The target is a stress-response A/B barrel domain-containing protein from Bacillota, possibly a single domain of it.

Target sequence: MIRHVVMWKFRPGTEAEQNRFFEGLRGLQGVIPQLLRCEVAVNVGKGNYDAVLVSDFASLQDLETYKNDPRHKAVSALCKSIREDRVAVDYEF

Starting minibinder sequence: SHVVNEEARRRLRRLLRYYLSLVERYEAEGNVEKMKEALRELLEEGDEDFRYFIDEEDLRTLKEMAEEAKKPYQVFLVIYFLMYAVDKNY

Structure prediction before any mutation:
């Protein structure tokens, strides 16, 4: 299985758009079959990124299929309009 | 052609700016029904121009998302996809 972990920093003053983005990500579960698990959380600590996604896929192929789904593309487009930085790790488990 | 695509892009930027502002106003009023109506108008008015930037499958899915939307964020997702495709930032 593959775990896809993403962290973002967002442009200041985009809290409304951030919440739409988080709702959008969570709304993909049960809609895109390849997305087996989706957990989105806001950072409560200091000096780091603003939020994290932890998501699970059966394979890298399924992750790629998910990324190319128009419903995910819409959520990704919103993120691109408000993020200042993005880091990601995909690992096998 | 390049000239035709750039004219379409300019028209779409104006439409998207107008409808994004309108949808934000309707959200502030708590009126999801008017948000959906505005989104339907945007998709209809821009249909020919969006086809220069968005393939048929994606556009069909966006129209389905628009019709099925029940919450404000779902309306915004469609608009953000449209904006990003027009500016080639995606």
């Amino acid at each position: 299985m593959i775990r896809h972990v993403v962290m973002w920093k967002f442009r200041p003053g985009t809290e409304a758009e951030q919440n739409r983005f988080f709702e959008g990500l969570r709304g993909l579960q049960g809609v895109i079959p390849q997305l087996l698990r989706c957990e989105v959380a806001v950072n409560v600590g200091k000096g780091n990124y603003d939020a994290v996604l932890v998501s699970d896929f059966a394979s890298l192929q399924d992750l790629e299929t998910y990324k190319n789904d128009p419903r995910h593309k819409a959520v990704s487009a919103l993120c691109k309009s408000i993020r200042e930085d993005r880091v990601a790790v995909d690992y096998e488990f | 052609s390049h000239v035709v695509n750039e004219e379409a892009r300019r028209r779409l930027r104006r439409l998207l700016r107008y409808y994004l502002s309108l949808v934000e106003r309707y959200e502030a009023e708590g009126n999801v029904e008017k948000m959906k109506e505005a989104l339907r108008e945007l998709l209809e008015e821009g249909d020919e121009d969006f086809r220069y930037f968005i393939d048929e499958e994606d556009l069909r899915t966006l129209k389905e998302m628009a019709e099925e939307a029940k919450k404000p964020y779902q309306v915004f997702l469609v608009i953000y996809f449209l904006m990003y495709a027009v500016d080639k930032n995606y």

Every structure and binding outcome here comes from computation, not from measurement.

Step 1. Y90, at the binder's tail, rests against the target's K73. What does the edit Y90F, which removes its hydroxyl, do?

Prediction: The variant ranks about level with the starting design, which remains the working design. F90 keeps no steady hold on the target, so the tail's contact with K73 appears dispensable.

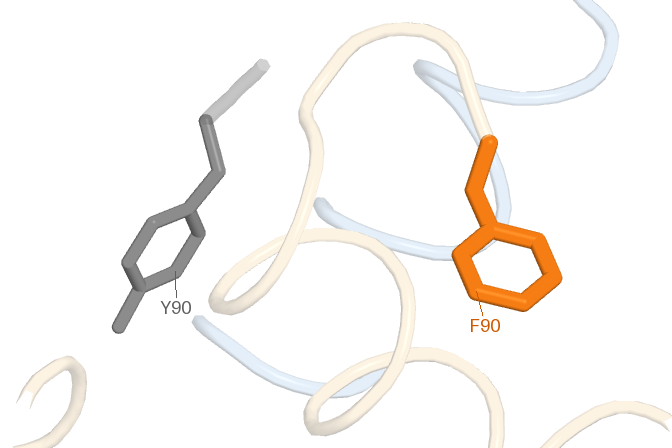
Y90F with the old binder laid onto the new pose and no target residue near enough to draw; close-ups show old side chains in gray, new ones in orange and target residues in blue. Dashes in these pictures mark polar contacts in a single prediction; the text goes by what most predictions agree on, which may be fewer bonds.

Step 2. The binder's E27, in helix 1, forms a salt bridge with target R20. Its Y80, in helix 4, hydrogen-bonds to the same arginine and lies against target L78, while its loop residue N89 has no lasting contact. What follows from E27Y, Y80L and N89L together?

Prediction: The variant ranks far lower and is dropped. The model cannot place it on the target with confidence. A plausible cause is that R20 loses both a countercharge and a hydrogen-bond partner, though the three edits cannot be judged separately.

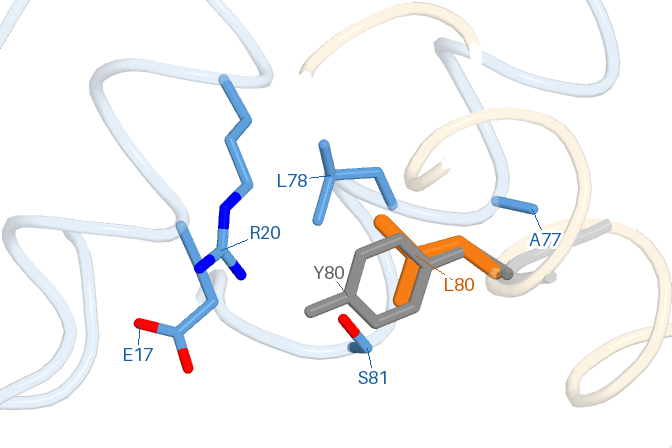
Y80L, with the variant laid onto the earlier design's pose, near target E17, R20, A77, L78 and S81.

Step 3. In the binder's helix 4, Y73 lies across target R20, E23 and G24, and L77 nestles against target A74, V75 and L78. How do Y73I and L77T fare?

Prediction: By the model, this variant is much less likely to bind, and it is set aside with no reliable pose. Isoleucine lacks the broad ring that can cover the surface at a glycine, and threonine brings a shorter, polar side chain to a nonpolar patch. Either could loosen the fit.

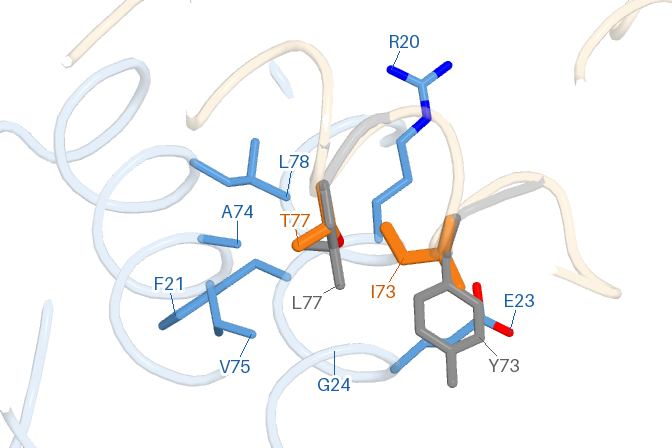
Y73I and L77T, with the variant laid onto the earlier design's pose, near target R20, E23, G24, A74, V75 and L78.

Step 4. F81, also in the binder's helix 4, presses on target P70, K73 and A74. What happens with F81Q alone?

Prediction: It is inferior by the score, so F81 stays. The position of the binder becomes uncertain. Proline, alanine and the carbon stem of lysine offer a largely nonpolar surface, which probably suits an aromatic ring better than a flexible amide.

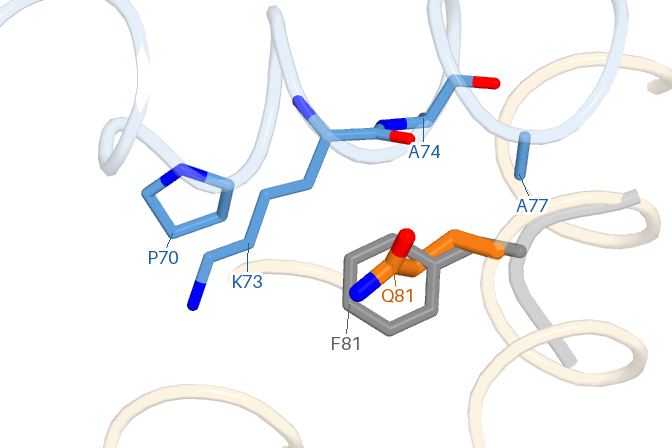
F81Q beside target P70, K73, A74 and A77.

Step 5. The binder's L77 sits against target A74, V75 and L78, its F81 against P70, K73 and A74, and its Y90 against K73. What comes of combining L77Y, F81Y and Y90F?

Prediction: The combination ranks far lower, yields no dependable pose and is discarded. Y90F made little difference alone, so suspicion falls on the new tyrosines. One may be too bulky for the space that leucine fills at 77, but this step cannot tell them apart.

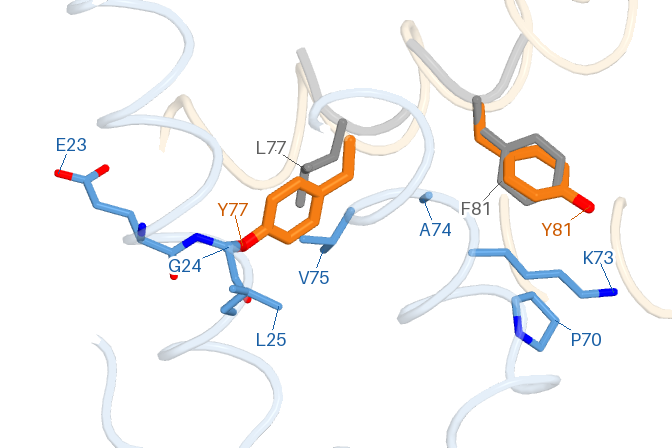
L77Y and F81Y among target E23, G24, L25, P70, K73, A74 and V75.

Step 6. Target R20 pairs with the binder's E27 and is flanked by the ring of F76, from the binder's helix 4. Where do E27W and F76Y lead?

Prediction: The result is far inferior by the score, and neither edit is kept. No trustworthy arrangement of the complex emerges. As in step 2, an uncharged ring replaces the acid facing R20, which suggests that the salt bridge matters. The added hydroxyl at 76 may also contribute.

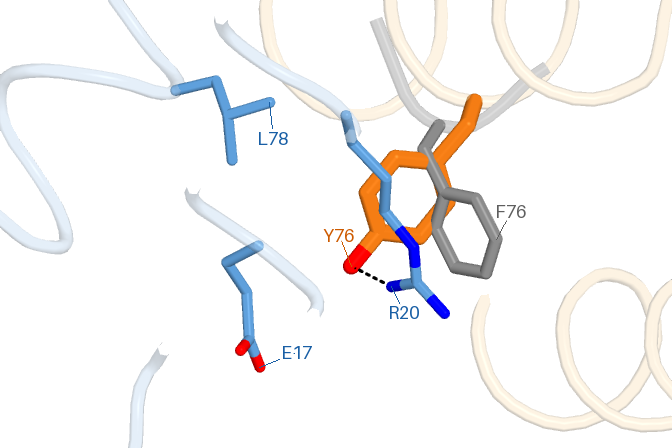
F76Y near target E17, R20 and L78.

Step 7. The binder's Y80 hydrogen-bonds to target R20 and touches L78. A turn further along helix 4, its Y84 leans on target A77 and K80. What if the rings change, with Y80W and Y84H?

Prediction: Binding becomes much less likely, by the model, and both tyrosines stay. The pose is too uncertain to read contacts from. Tryptophan is larger and lacks the hydroxyl available to R20, while histidine offers less nonpolar surface, so either edit could be responsible.

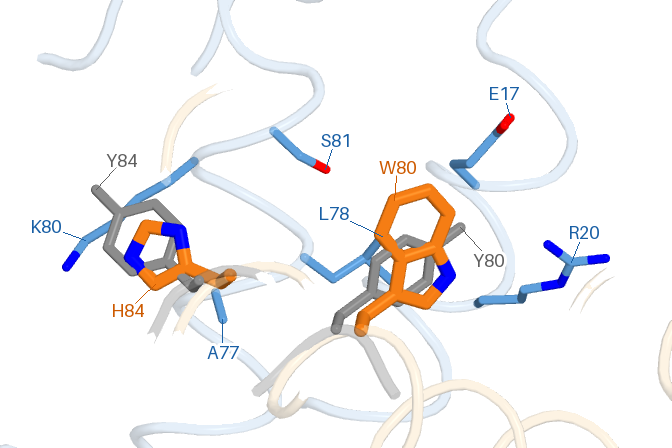
Y80W and Y84H with target E17, R20, A77, L78, K80 and S81.

Step 8. In the binder's helix 3, D58 and T61 both touch target P70, and D58 also makes a salt bridge with target K73. How does the more hydrophobic pair D58F and T61V compare?

Prediction: It ranks far below the working design and is not adopted. The model finds no convincing placement. Valine is close to threonine in shape, so the likelier cause is the large ring at 58, which cannot balance the charge of K73.

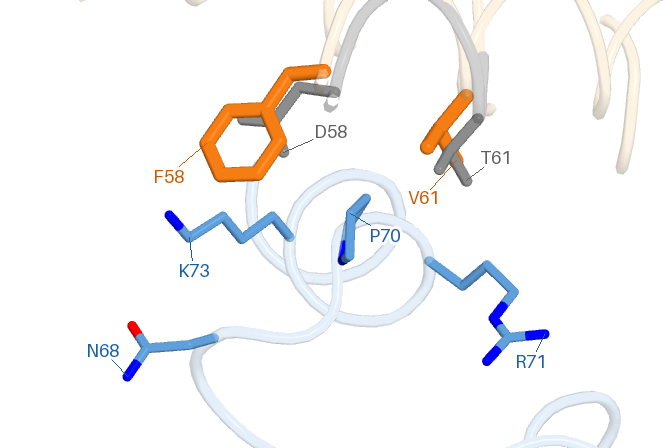
D58F and T61V near target N68, P70, R71 and K73.

Step 9. The binder's Y73 covers target R20, E23 and G24, and its L77 meets target A74, V75 and L78. What is the effect of Y73M and L77I, both nonpolar replacements?

Prediction: This variant is far inferior by the score and is left behind without a credible pose. Hydrophobic character alone seems insufficient. Methionine gives up the flat ring, and isoleucine branches closer to the backbone than leucine, so shape may matter at one or both sites.

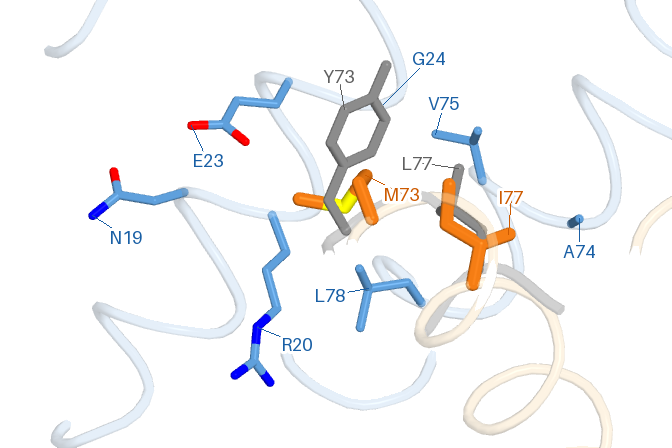
L77I and Y73M beside target N19, R20, E23, G24, A74, V75 and L78.

Step 10. I54 lies in a binder loop with no steady target contact, and the binder's F81 rests on target P70, K73 and A74. What do I54V and F81Y bring?

Prediction: The variant ranks higher and becomes the working design, carrying both edits forward. Y81 still lies against K73 and A74 but no longer P70, the binder's Y90 lets go of K73, and V54 makes no lasting contact. These contacts do not explain the gain, and neither edit can claim it alone. Still, tyrosine keeps the ring that glutamine lacked, and its acceptance here points toward L77Y as the trouble in step 5.

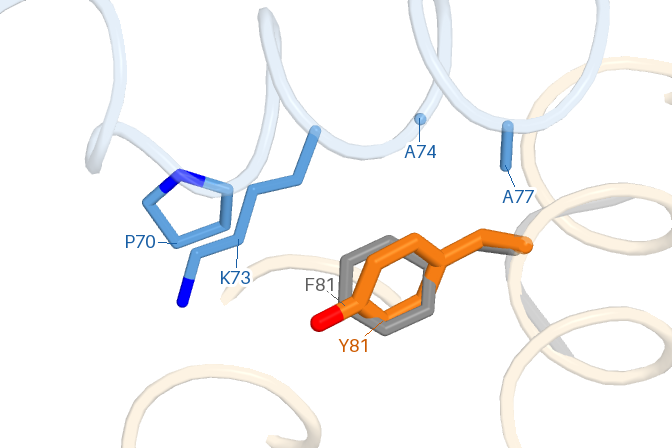
F81Y beside target P70, K73, A74 and A77.

Step 11. The binder's E27 is paired with target R20, and its Y84 lies on target A77 and K80. What results from shortening the acid with E27D and removing the hydroxyl with Y84F?

Prediction: The variant is about as likely to bind, by the model, and the working design is unchanged. D27 preserves the salt bridge, and F84 touches the same target residues as before. The useful features seem to be a negative charge at 27 and a six-membered ring at 84.

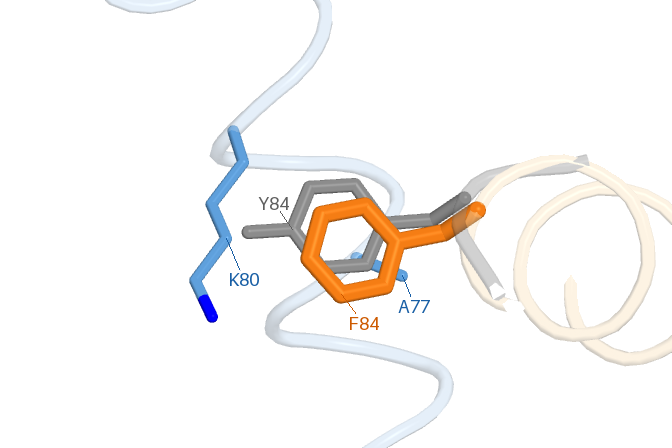
Y84F next to target A77 and K80.

Step 12. M65, in the binder's helix 3, packs against target R71, while the binder's L77 touches target A74, V75 and L78. What happens when they trade identities through M65L and L77M?

Prediction: The swap ranks much lower and is rejected. L65 still reaches R71, but M77 loses L78, and the binder's D58 slips off target P70. Leucine's branched tip may fill this patch better than an unbranched chain. Every variant that replaces L77 has ranked far lower, although each also carries other edits.

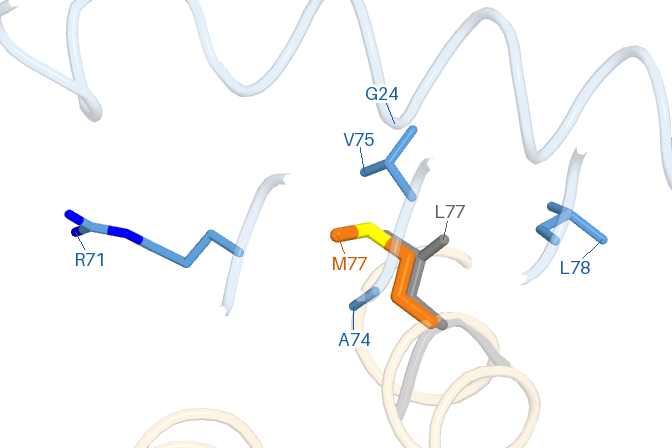
L77M among target G24, R71, A74, V75 and L78.

Step 13. N31 sits in a binder loop and has no regular contact with the target. Does the negative charge added by N31D matter?

Prediction: The variant is neither clearly superior nor clearly inferior by the score, so N31 stays. D31 does not engage the target either, and probably has no partner there to make use of its charge.

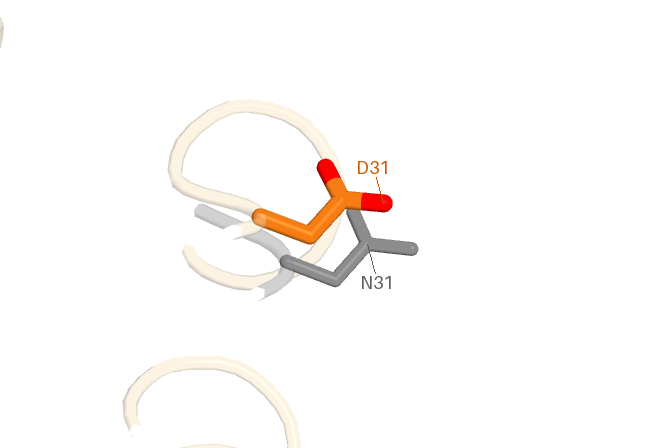
N31D, with no target residue close enough to be drawn.

Step 14. The binder's T61 touches target P70, whereas its L39 in helix 2 and M83 in helix 4 make no steady target contact. How does the design respond to L39A, T61V and M83R?

Prediction: It is more likely to bind, by the model, and all three edits enter the working design. V61 stays on P70, R83 just grazes target S81, and A39 remains out of contact. The binder's Y80 now also packs against target R20. Valine's nonpolar surface may suit the proline ring, but the credit belongs to the set. The presence of T61V here also strengthens the case against D58F in step 8.

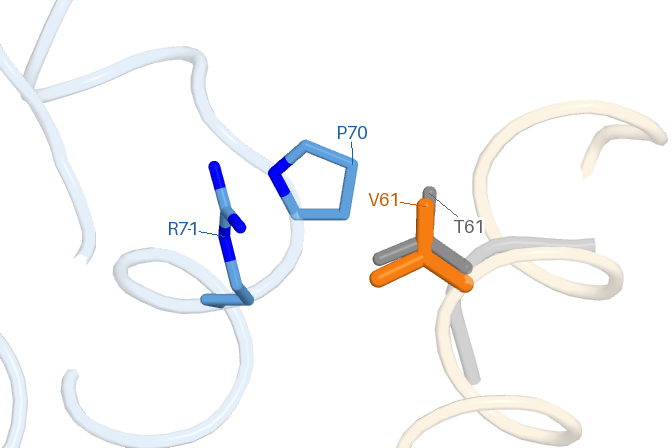
T61V beside target P70 and R71.

Step 15. The binder's D58 touches target P70 and forms a salt bridge with K73. Its Y84 lies against target A77 and K80, and in the working design also hydrogen-bonds to that lysine. What do D58E and Y84R do?

Prediction: The variant is far inferior by the score and is not kept. E58 only brushes K73, with neither the salt bridge nor the P70 contact. R84 still lies on A77 and K80, but loses the hydrogen bond and puts a positive charge beside the lysine's own. Elsewhere, target A74 gains contact with the binder's M65 and loses it with L77. A poorly placed acid and charge repulsion could each account for the drop.

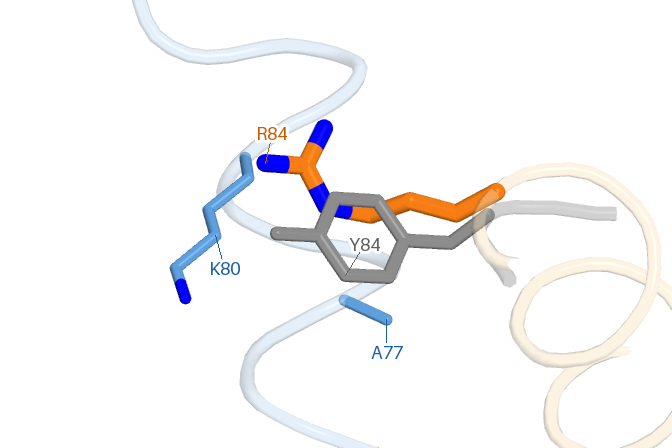
Y84R next to target A77 and K80.

Step 16. D55, in the binder loop leading into helix 3, has no steady contact with the target. What does D55P change?

Prediction: This variant ranks far higher and takes over as the working design. P55 makes no steady target contact either, so contacts do not explain the result. Proline restricts the backbone, and it may steady the approach to helix 3, whose D58, V61 and M65 face the target.

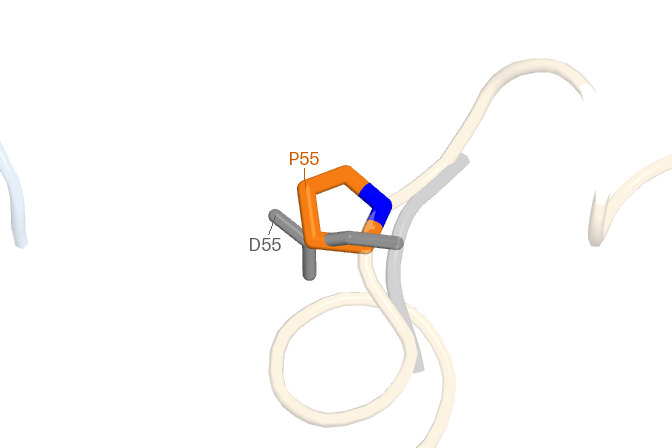
D55P, with no target residue near enough to be drawn.

Step 17. The binder's H2 near the N-terminus, L12 in helix 1 and Y90 at the tail all lack steady target contacts in the working design. What comes of H2S, L12A and Y90F?

Prediction: The variant ranks about the same, and the edits are not carried forward. None of the new side chains settles against the target, which fits the small effect.

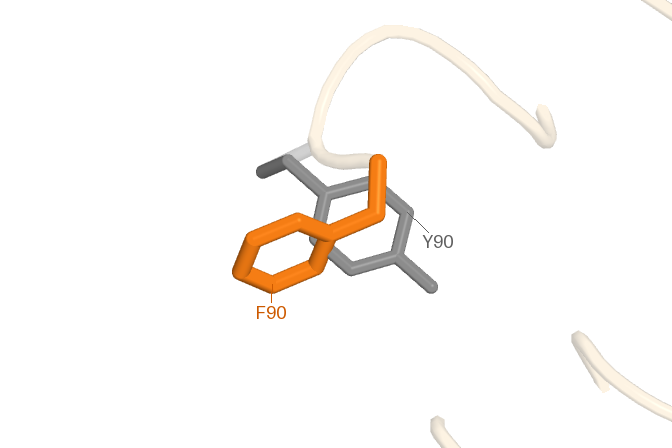
Y90F with the old binder laid onto the new pose and no target residue close enough to be drawn.

The best design overall is the one from step 16, carrying L39A, I54V, D55P, T61V, F81Y and M83R. It ranks far higher than the starting design, and its interface is predicted with confidence.

Final sequence: SHVVNEEARRRLRRLLRYYLSLVERYEAEGNVEKMKEAARELLEEGDEDFRYFVPEEDLRVLKEMAEEAKKPYQVFLVIYYLRYAVDKNY

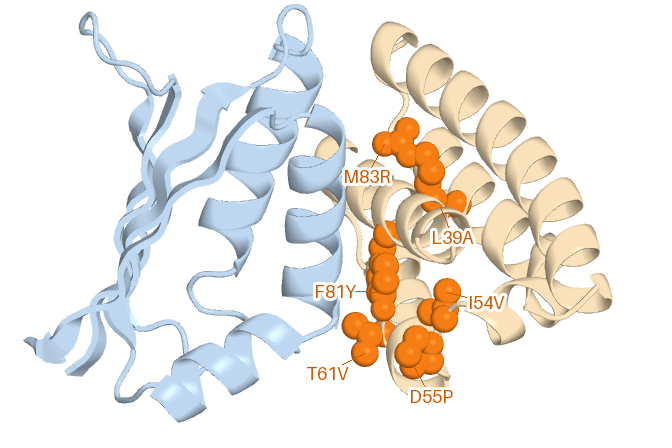
The whole final complex, with the target in pale blue, the binder in pale orange and the side chains that differ from the start as orange spheres.

What does this target want from a binder? The predictions favor a row of aromatic and nonpolar side chains along helix 4, laid against the target's helices. Y73 covers target R20, E23 and G24, F76 flanks R20, and L77 fits against A74, V75 and L78. The binder's Y80 hydrogen-bonds to R20 and packs against both it and L78. Position 81 favors an aromatic ring over target K73 and A74, and position 84 takes tyrosine or phenylalanine against target A77 and K80.

Around that row, the predictions favor acids facing the target's positive charges: glutamate or aspartate at 27 for R20, and aspartate at 58 for K73. The binder's V61 lies on target P70 and R71, M65 adds packing on R71, and proline is favored in the loop at 55.

They disfavor glutamine at 81. Less certainly, because the edits come in groups, they also disfavor replacing L77, Y73 or Y80, exchanging either acid for a ring, lengthening D58, and placing a positive charge beside target K80.